User: The target is thioredoxin-dependent peroxiredoxin.

Target sequence: MSLSIGQTAPDFTSKDQDGNPVTLSDYRGKKVVLYFYPKDSTPGCTAQACNLRDNHEALTEAGYVILGISPDSEKRHQNFINKNELPFTLISDEDKSVHELYGTWQLKKFMGREYMGTVRTTFIIDENGVIENIIEKVKTKEHTAQIL

Starting binder: ENFENLSKEEFFAILEKLVKFLESGNASKKDKKRLRRIFKKMMKQIEKQQKGKDDEEMDDMIEFISYLIKILQ

Predicted structure:
Amino acid sequence: MSLSIGQTAPDFTSKDQDGNPVTLSDYRGKKVVLYFYPKDSTPGCTAQACNLRDNHEALTEAGYVILGISPDSEKRHQNFINKNELPFTLISDEDKSVHELYGTWQLKKFMGREYMGTVRTTFIIDENGVIENIIEKVKTKEHTAQIL
Amino acid sequence: ENFENLSKEEFFAILEKLVKFLESGNASKKDKKRLRRIFKKMMKQIEKQQKGKDDEEMDDMIEFISYLIKILQ
């Protein structure tokens, strides 16, 4: 499925790192950074999360809530948050249902071999739940600069 | 196998050999169990060595190894 700027972001309910439900439509009135990343604790995913962490005050002051999402378990998310002191929510999408709604679960290649994986993509969602921007070429160490 | 202090090139070489063994059709159920353990150790070591670095190729390697672990369950 391909999403476009100006479209209502598909709603979902999933679970955060503590097993608590997270529903996208509950964030109406706030801007949302919904960022998809492949796997907790990899070098690039850590750099991306830490960049967002280091700029979290500026993002919050600009009206943003950060929601990260990967196929990792709730427990892996807890470990990743604790290890890096991440101040935002990570969504566990083990069944890839949210990935499929957003079109971020795609065929990838590594060493000439095909596998299904997460395409690193960030959706900027406005206060009305409308997709305002889609960042497909993510610069992990400078990701906040791509948002603000 | 001991993955300490391996270079990126050495990780690629080892992974290529293991994947070729899987692709050969010669891996028994016991071999596949052993490979799954090897892949888990390899993934952990890469995560440890690459802490604080930004390396897209190593991210992709970890994701691919994670996929291999899943299909070997």
């Amino acid at each position: 499925m391909s999403l476009s700027i100006g479209q209502t972001a598909p709603d979902f309910t999933s679970k955060d790192q503590d097993g608590n439900p997270v529903t996208l439509s509950d964030y109406r009135g706030k801007k949302v950074v919904l960022y998809f990343y492949p796997k907790d604790s990899t070098p690039g995913c850590t750099a991306q999360a830490c960049n967002l962490r280091d700029n979290h005050e500026a993002l919050t002051e600009a009206g943003y809530v950060i929601l990260g999402i990967s196929p990792d378990s709730e427990k892996r998310h807890q470990n990743f948050i604790n290890k890096n002191e991440l101040p935002f929510t990570l969504i566990s999408d083990e069944d890839k249902s949210v990935h499929e709604l957003y079109g971020t679960w795609q065929l990838k290649k590594f060493m000439g071999r095909e596998y299904m994986g997460t395409v690193r993509t960030t959706f900027i969602i406005d206060e009305n739940g409308v997709i305002e921007n889609i960042i497909e070429k993510v610069k992990t160490k400078e990701h906040t600069a791509q948002i603000l | 196998e001991n993955f300490e202090n391996l270079s990126k090139e050495e990780f690629f070489a080892i992974l290529e050999k293991l994947v070729k063994f899987l692709e050969s059709g010669n891996a028994s159920k016991k071999d596949k169990k052993r490979l799954r353990r090897i892949f888990k150790k390899m993934m952990k070591q890469i995560e440890k060595q690459q802490k604080g670095k930004d390396d897209e190729e190593m991210d992709d390697m970890i994701e691919f190894i994670s996929y291999l672990i899943k299909i070997l369950q």

Model: All structures and binding effects here are computed, reflecting a prediction model's assessment of the interface rather than measurements.

User: What does Asp59Ile do in the binder's third helix?

Model: Predicted affinity decreases. Asp59 forms a salt bridge with target Arg120 and hydrogen bonds to Thr42 and the backbone of Gly44 and Cys45. Isoleucine merely touches target Gly44, and losing that polar network probably explains the drop. The starting design remains the current lead.

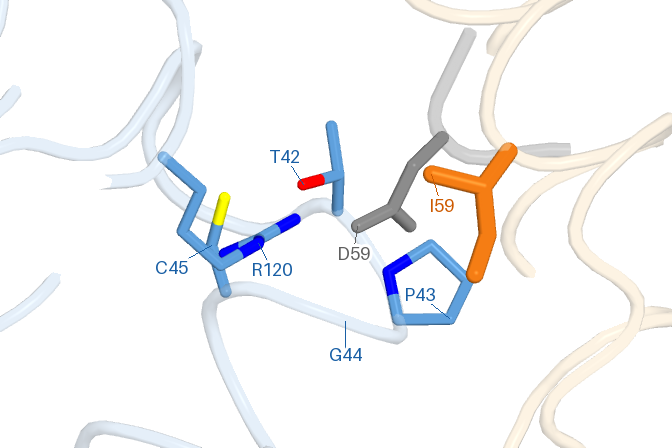
Asp59Ile beside target Thr42, Gly44, Cys45 and Arg120, with the old side chain gray, the new one orange and target residues blue. These views use one predicted model apiece and draw its polar contacts as dashes; only those that persist from model to model count as bonds in the text.

User: What about Val19Leu in the first helix?

Model: This variant is a better predicted binder and becomes the current lead. Valine touches target Arg113, while the longer leucine also reaches Met111. The added hydrophobic contact plausibly supplies the gain.

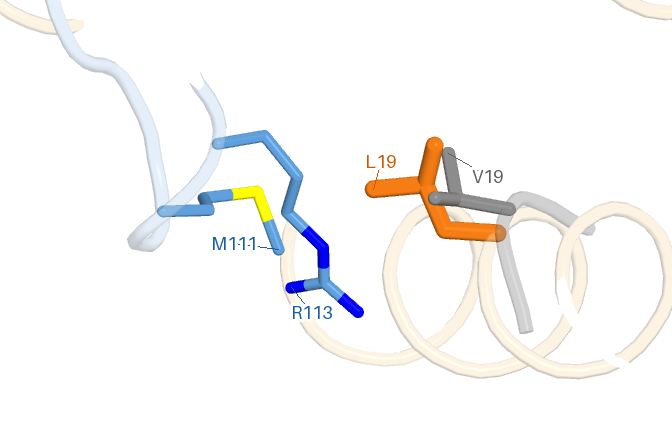
Val19Leu with target Met111 and Arg113.

User: And Phe64Tyr in the third helix?

Model: Predicted affinity is about the same, so Phe64 stays. Either ring rests against target Phe110, Arg113 and Tyr115, and the added hydroxyl finds no new partner.

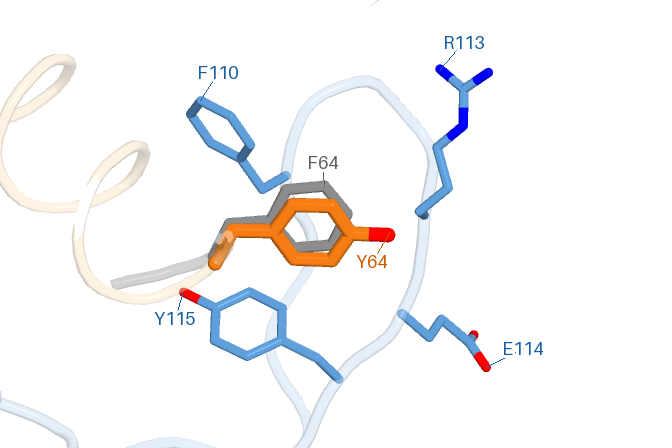
Phe64Tyr with target Phe110, Arg113 and Tyr115.

User: How does Glu47Gly fare in the second helix?

Model: The predicted effect is roughly neutral, and the swap is dropped. Glutamate touches target Ser41, whereas glycine has no consistent partner, suggesting that this contact contributes little.

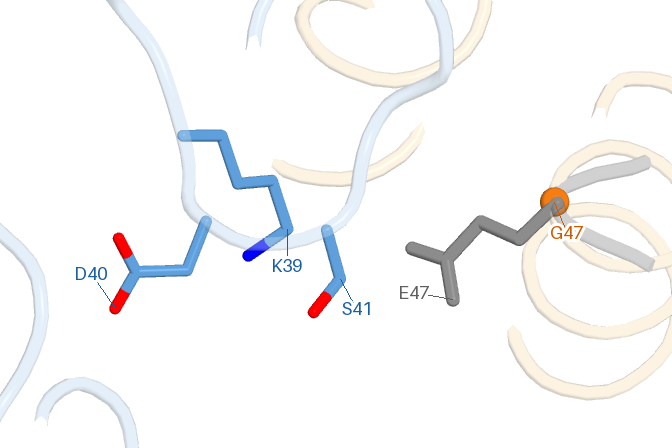
Glu47Gly with target Lys39, Asp40 and Ser41.

User: What happens with Glu63Tyr in the third helix?

Model: The modelled interaction gets stronger, and Tyr63 joins the current lead. Glutamate makes a salt bridge with target Lys108 and hydrogen bonds to Tyr115 and the Thr118 backbone. Tyrosine gives these up but keeps contact with target Pro38, lies against Lys39 and Thr42, and hydrogen bonds to Arg120.

Elsewhere, binder Asp54 loses its hold on target Thr140 and Lys141, and binder Asp59 loses its hydrogen bond to target Thr42. A broad ring with a polar tip seems to fit well enough to outweigh those losses.

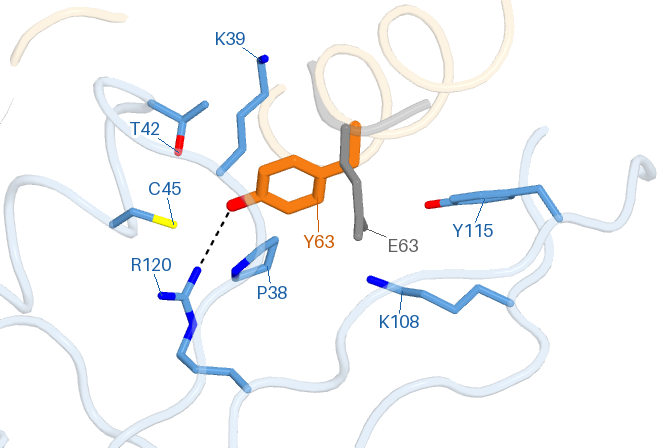
Glu63Tyr with target Pro38, Lys39, Thr42, Lys108, Tyr115 and Arg120.

User: What about Asp54Leu, in the loop before the third helix?

Model: Predicted binding hardly changes, so Asp54 stays. Aspartate now only grazes target Lys141. Leucine makes fuller contact with that lysine, apparently without adding much.

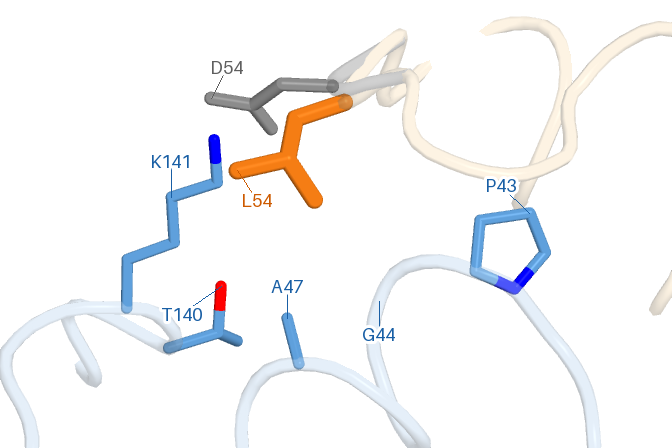
Asp54Leu with target Thr140 and Lys141.

User: And Tyr67His in the third helix?

Model: By the model, this variant is about as likely to bind, and the current lead stands. Both rings lean on target Tyr115, so the smaller one appears sufficient.

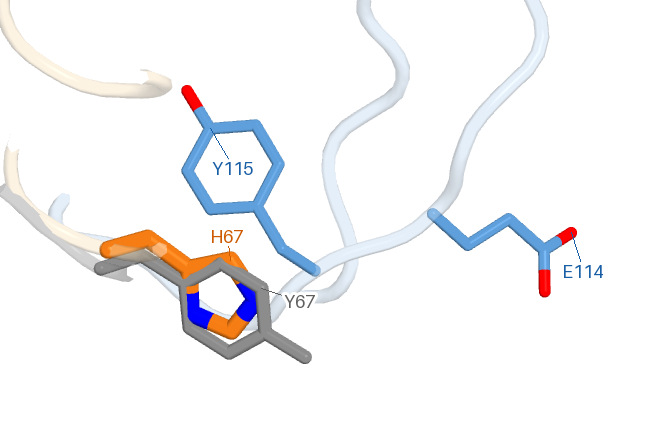
Tyr67His with target Glu114 and Tyr115.

User: What does Glu23Gln do in the first helix?

Model: The predicted effect is negative, so Glu23 is kept. Its salt bridge with target Arg113 gives way to a glancing contact. Glutamine is similar in size but neutral, which points to the charge as the useful feature.

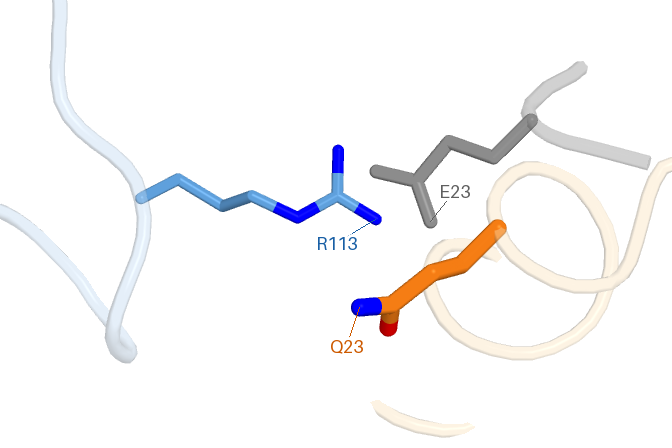
Glu23Gln with target Arg113.

User: What if Glu47Ile, Asp60Glu and Tyr67His come together?

Model: Predicted affinity increases, and all three swaps enter the current lead. Glu47 only brushes target Lys39 and Thr42, whereas isoleucine settles against Pro43, a suitable nonpolar partner. In the third helix, Glu60 keeps aspartate's contact with target Phe110 and, being longer, reaches Lys108 for a salt bridge. His67 preserves the contact with target Tyr115. This variant alone cannot show which swap matters.

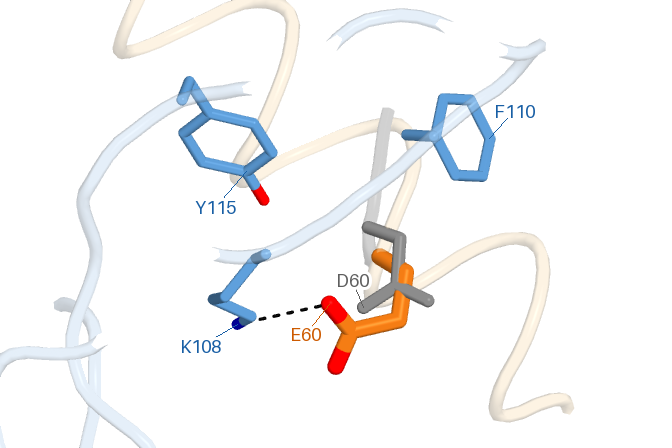
Asp60Glu with target Lys108, Phe110 and Tyr115.

User: What does reversing one of them, with Glu60Asp, do?

Model: The modelled interaction is about as strong, and Glu60 stays. Aspartate still touches target Phe110 but loses the bridge to Lys108, so that bridge seems unnecessary for the combined gain.

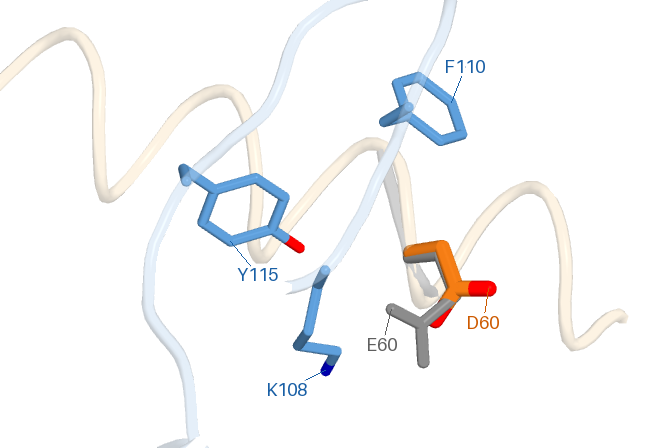
Glu60Asp with target Lys108, Phe110 and Tyr115.

User: And reversing another, with His67Tyr?

Model: Predicted affinity holds about level, so His67 remains. Either ring again meets target Tyr115. By elimination, Ile47 is the likeliest source of the combined gain, though that is an inference without a variant carrying Glu47Ile alone.

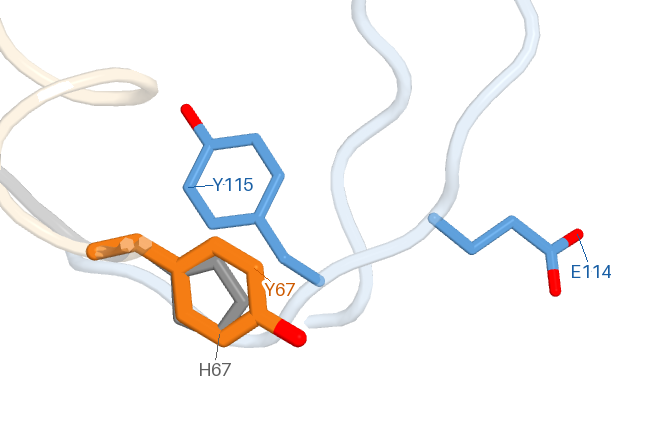
His67Tyr with target Glu114 and Tyr115.

User: How does Asp54Asn fare in the loop?

Model: The predicted effect is about neutral, and the swap is left out. Aspartate skims target Lys141, and asparagine lightly touches Thr140 and Lys141. As with leucine, removing this charge appears to cost little.

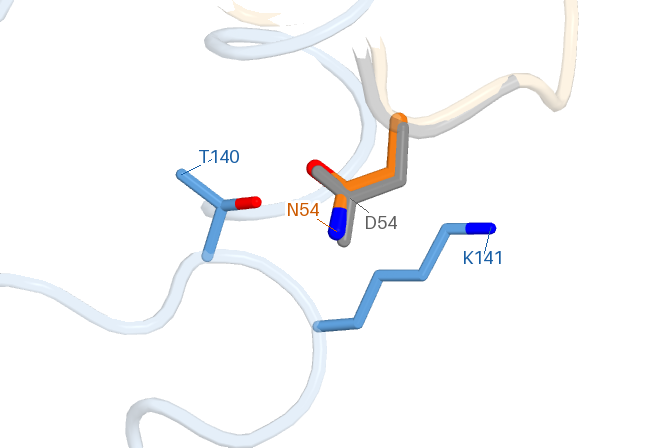
Asp54Asn with target Thr140 and Lys141.

User: What about Glu16Asp in the first helix?

Model: It is a comparable predicted binder, so Glu16 stays. The shorter acid retains both the contact with target Met111 and the salt bridge to Arg113, suggesting some freedom in length.

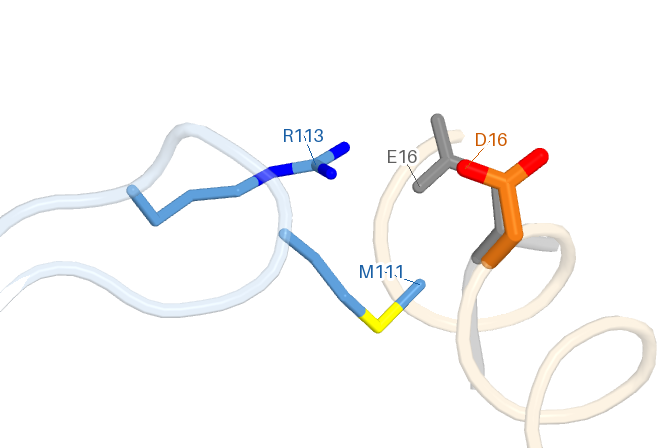
Glu16Asp with target Met111 and Arg113.

User: What does Tyr63Glu do in the current lead?

Model: The modelled interaction gets weaker, and Tyr63 is retained. Tyrosine contacts target Pro38, Lys39, Thr42 and Cys45 and hydrogen bonds to Arg120. Of these, glutamate keeps only Pro38. It bridges to target Lys108, but binder Glu60 loses its own bridge there. Binder Asp59 gains a hydrogen bond to the backbone of target Gly44, apparently too little to replace the ring.

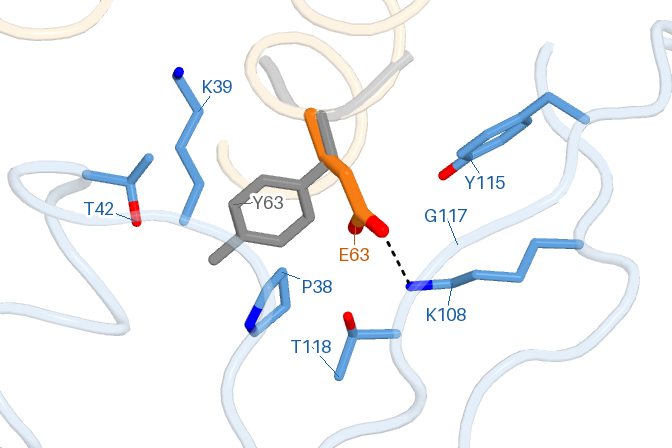
Tyr63Glu with target Pro38, Lys39, Thr42 and Lys108.

User: What about Glu16Val, Met43Lys and Phe64His together?

Model: By the model, this variant is far less likely to bind, so the current lead stands. It cannot be placed reliably on the target, leaving no new contacts to explain the result.

Beforehand, Glu16 engages target Met111 and Arg113, second-helix Met43 touches target Lys39, and Phe64 meets target Phe110, Arg113 and Tyr115. Valine cannot form a salt bridge, lysine could repel target Lys39, and histidine is more polar than phenylalanine. Any of these could contribute.

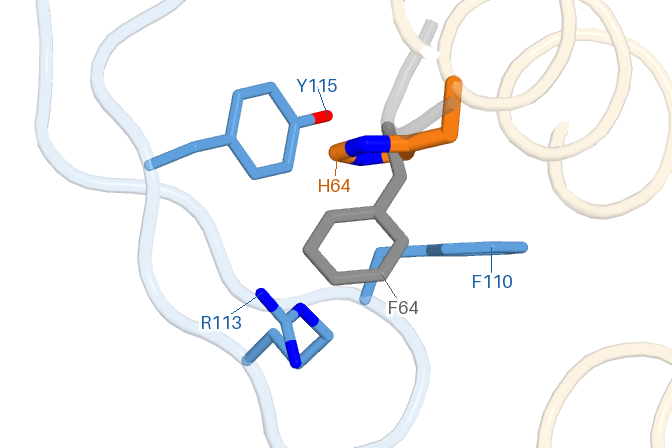
Phe64His with target Phe110, Arg113 and Tyr115.

User: And Tyr63Met?

Model: It is a poorer predicted binder, so Tyr63 stays. Methionine still covers target Pro38, Lys39 and Thr42, but loses the Cys45 contact and the hydrogen bond to Arg120. Binder Ser66 also loses a hydrogen bond to target Lys39, while binder Glu60 gains one to target Tyr115. Alongside the glutamate result, this suggests that the site favors bulk combined with a hydrogen-bonding tip.

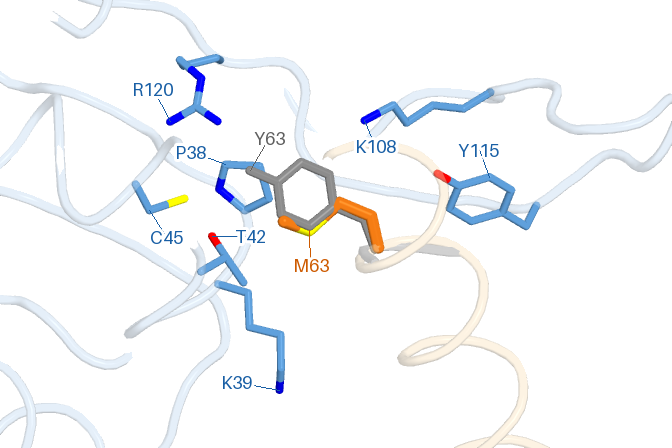
Tyr63Met with target Pro38, Lys39, Thr42, Cys45 and Arg120.

User: Which design comes out best overall?

Model: The current lead, carrying Val19Leu, Glu47Ile, Asp60Glu, Glu63Tyr and Tyr67His. It is a far better predicted binder than the start, with a confidently modelled interface.

Final sequence: ENFENLSKEEFFAILEKLLKFLESGNASKKDKKRLRRIFKKMMKQIIKQQKGKDDEEMDEMIYFISHLIKILQ

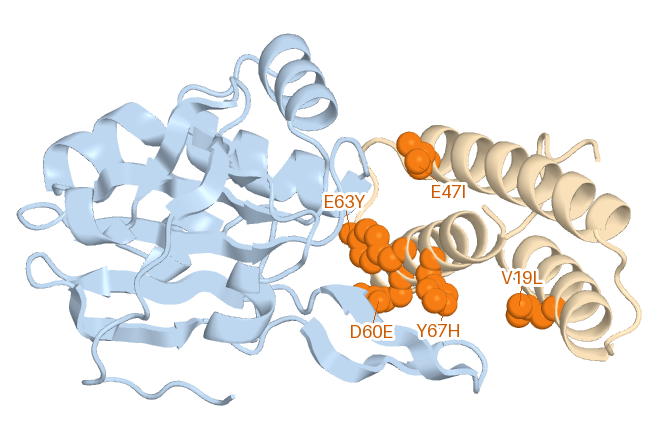
The final complex, with the target pale blue, the binder pale orange and side chains that differ from the start as orange spheres.

User: What does this target want from a binder?

Model: The predictions favor tyrosine at binder position 63, lying against target Pro38, Lys39, Thr42 and Cys45 and hydrogen bonding to Arg120. They also favor leucine at 19, spanning target Met111 and Arg113, an acid at 23 to pair with that arginine, and probably isoleucine at 47 against target Pro43.

Binder positions 16 and 60 accept either acid, 64 takes phenylalanine or tyrosine, 67 takes tyrosine or histidine, and loop position 54 is tolerant.

The predictions argue against glutamate or methionine at 63, neutralizing Glu23, and combining Val16, Lys43 and His64. They also disfavor isoleucine for Asp59, although that evidence comes from the starting design, and Asp59 is not among the final interface contacts.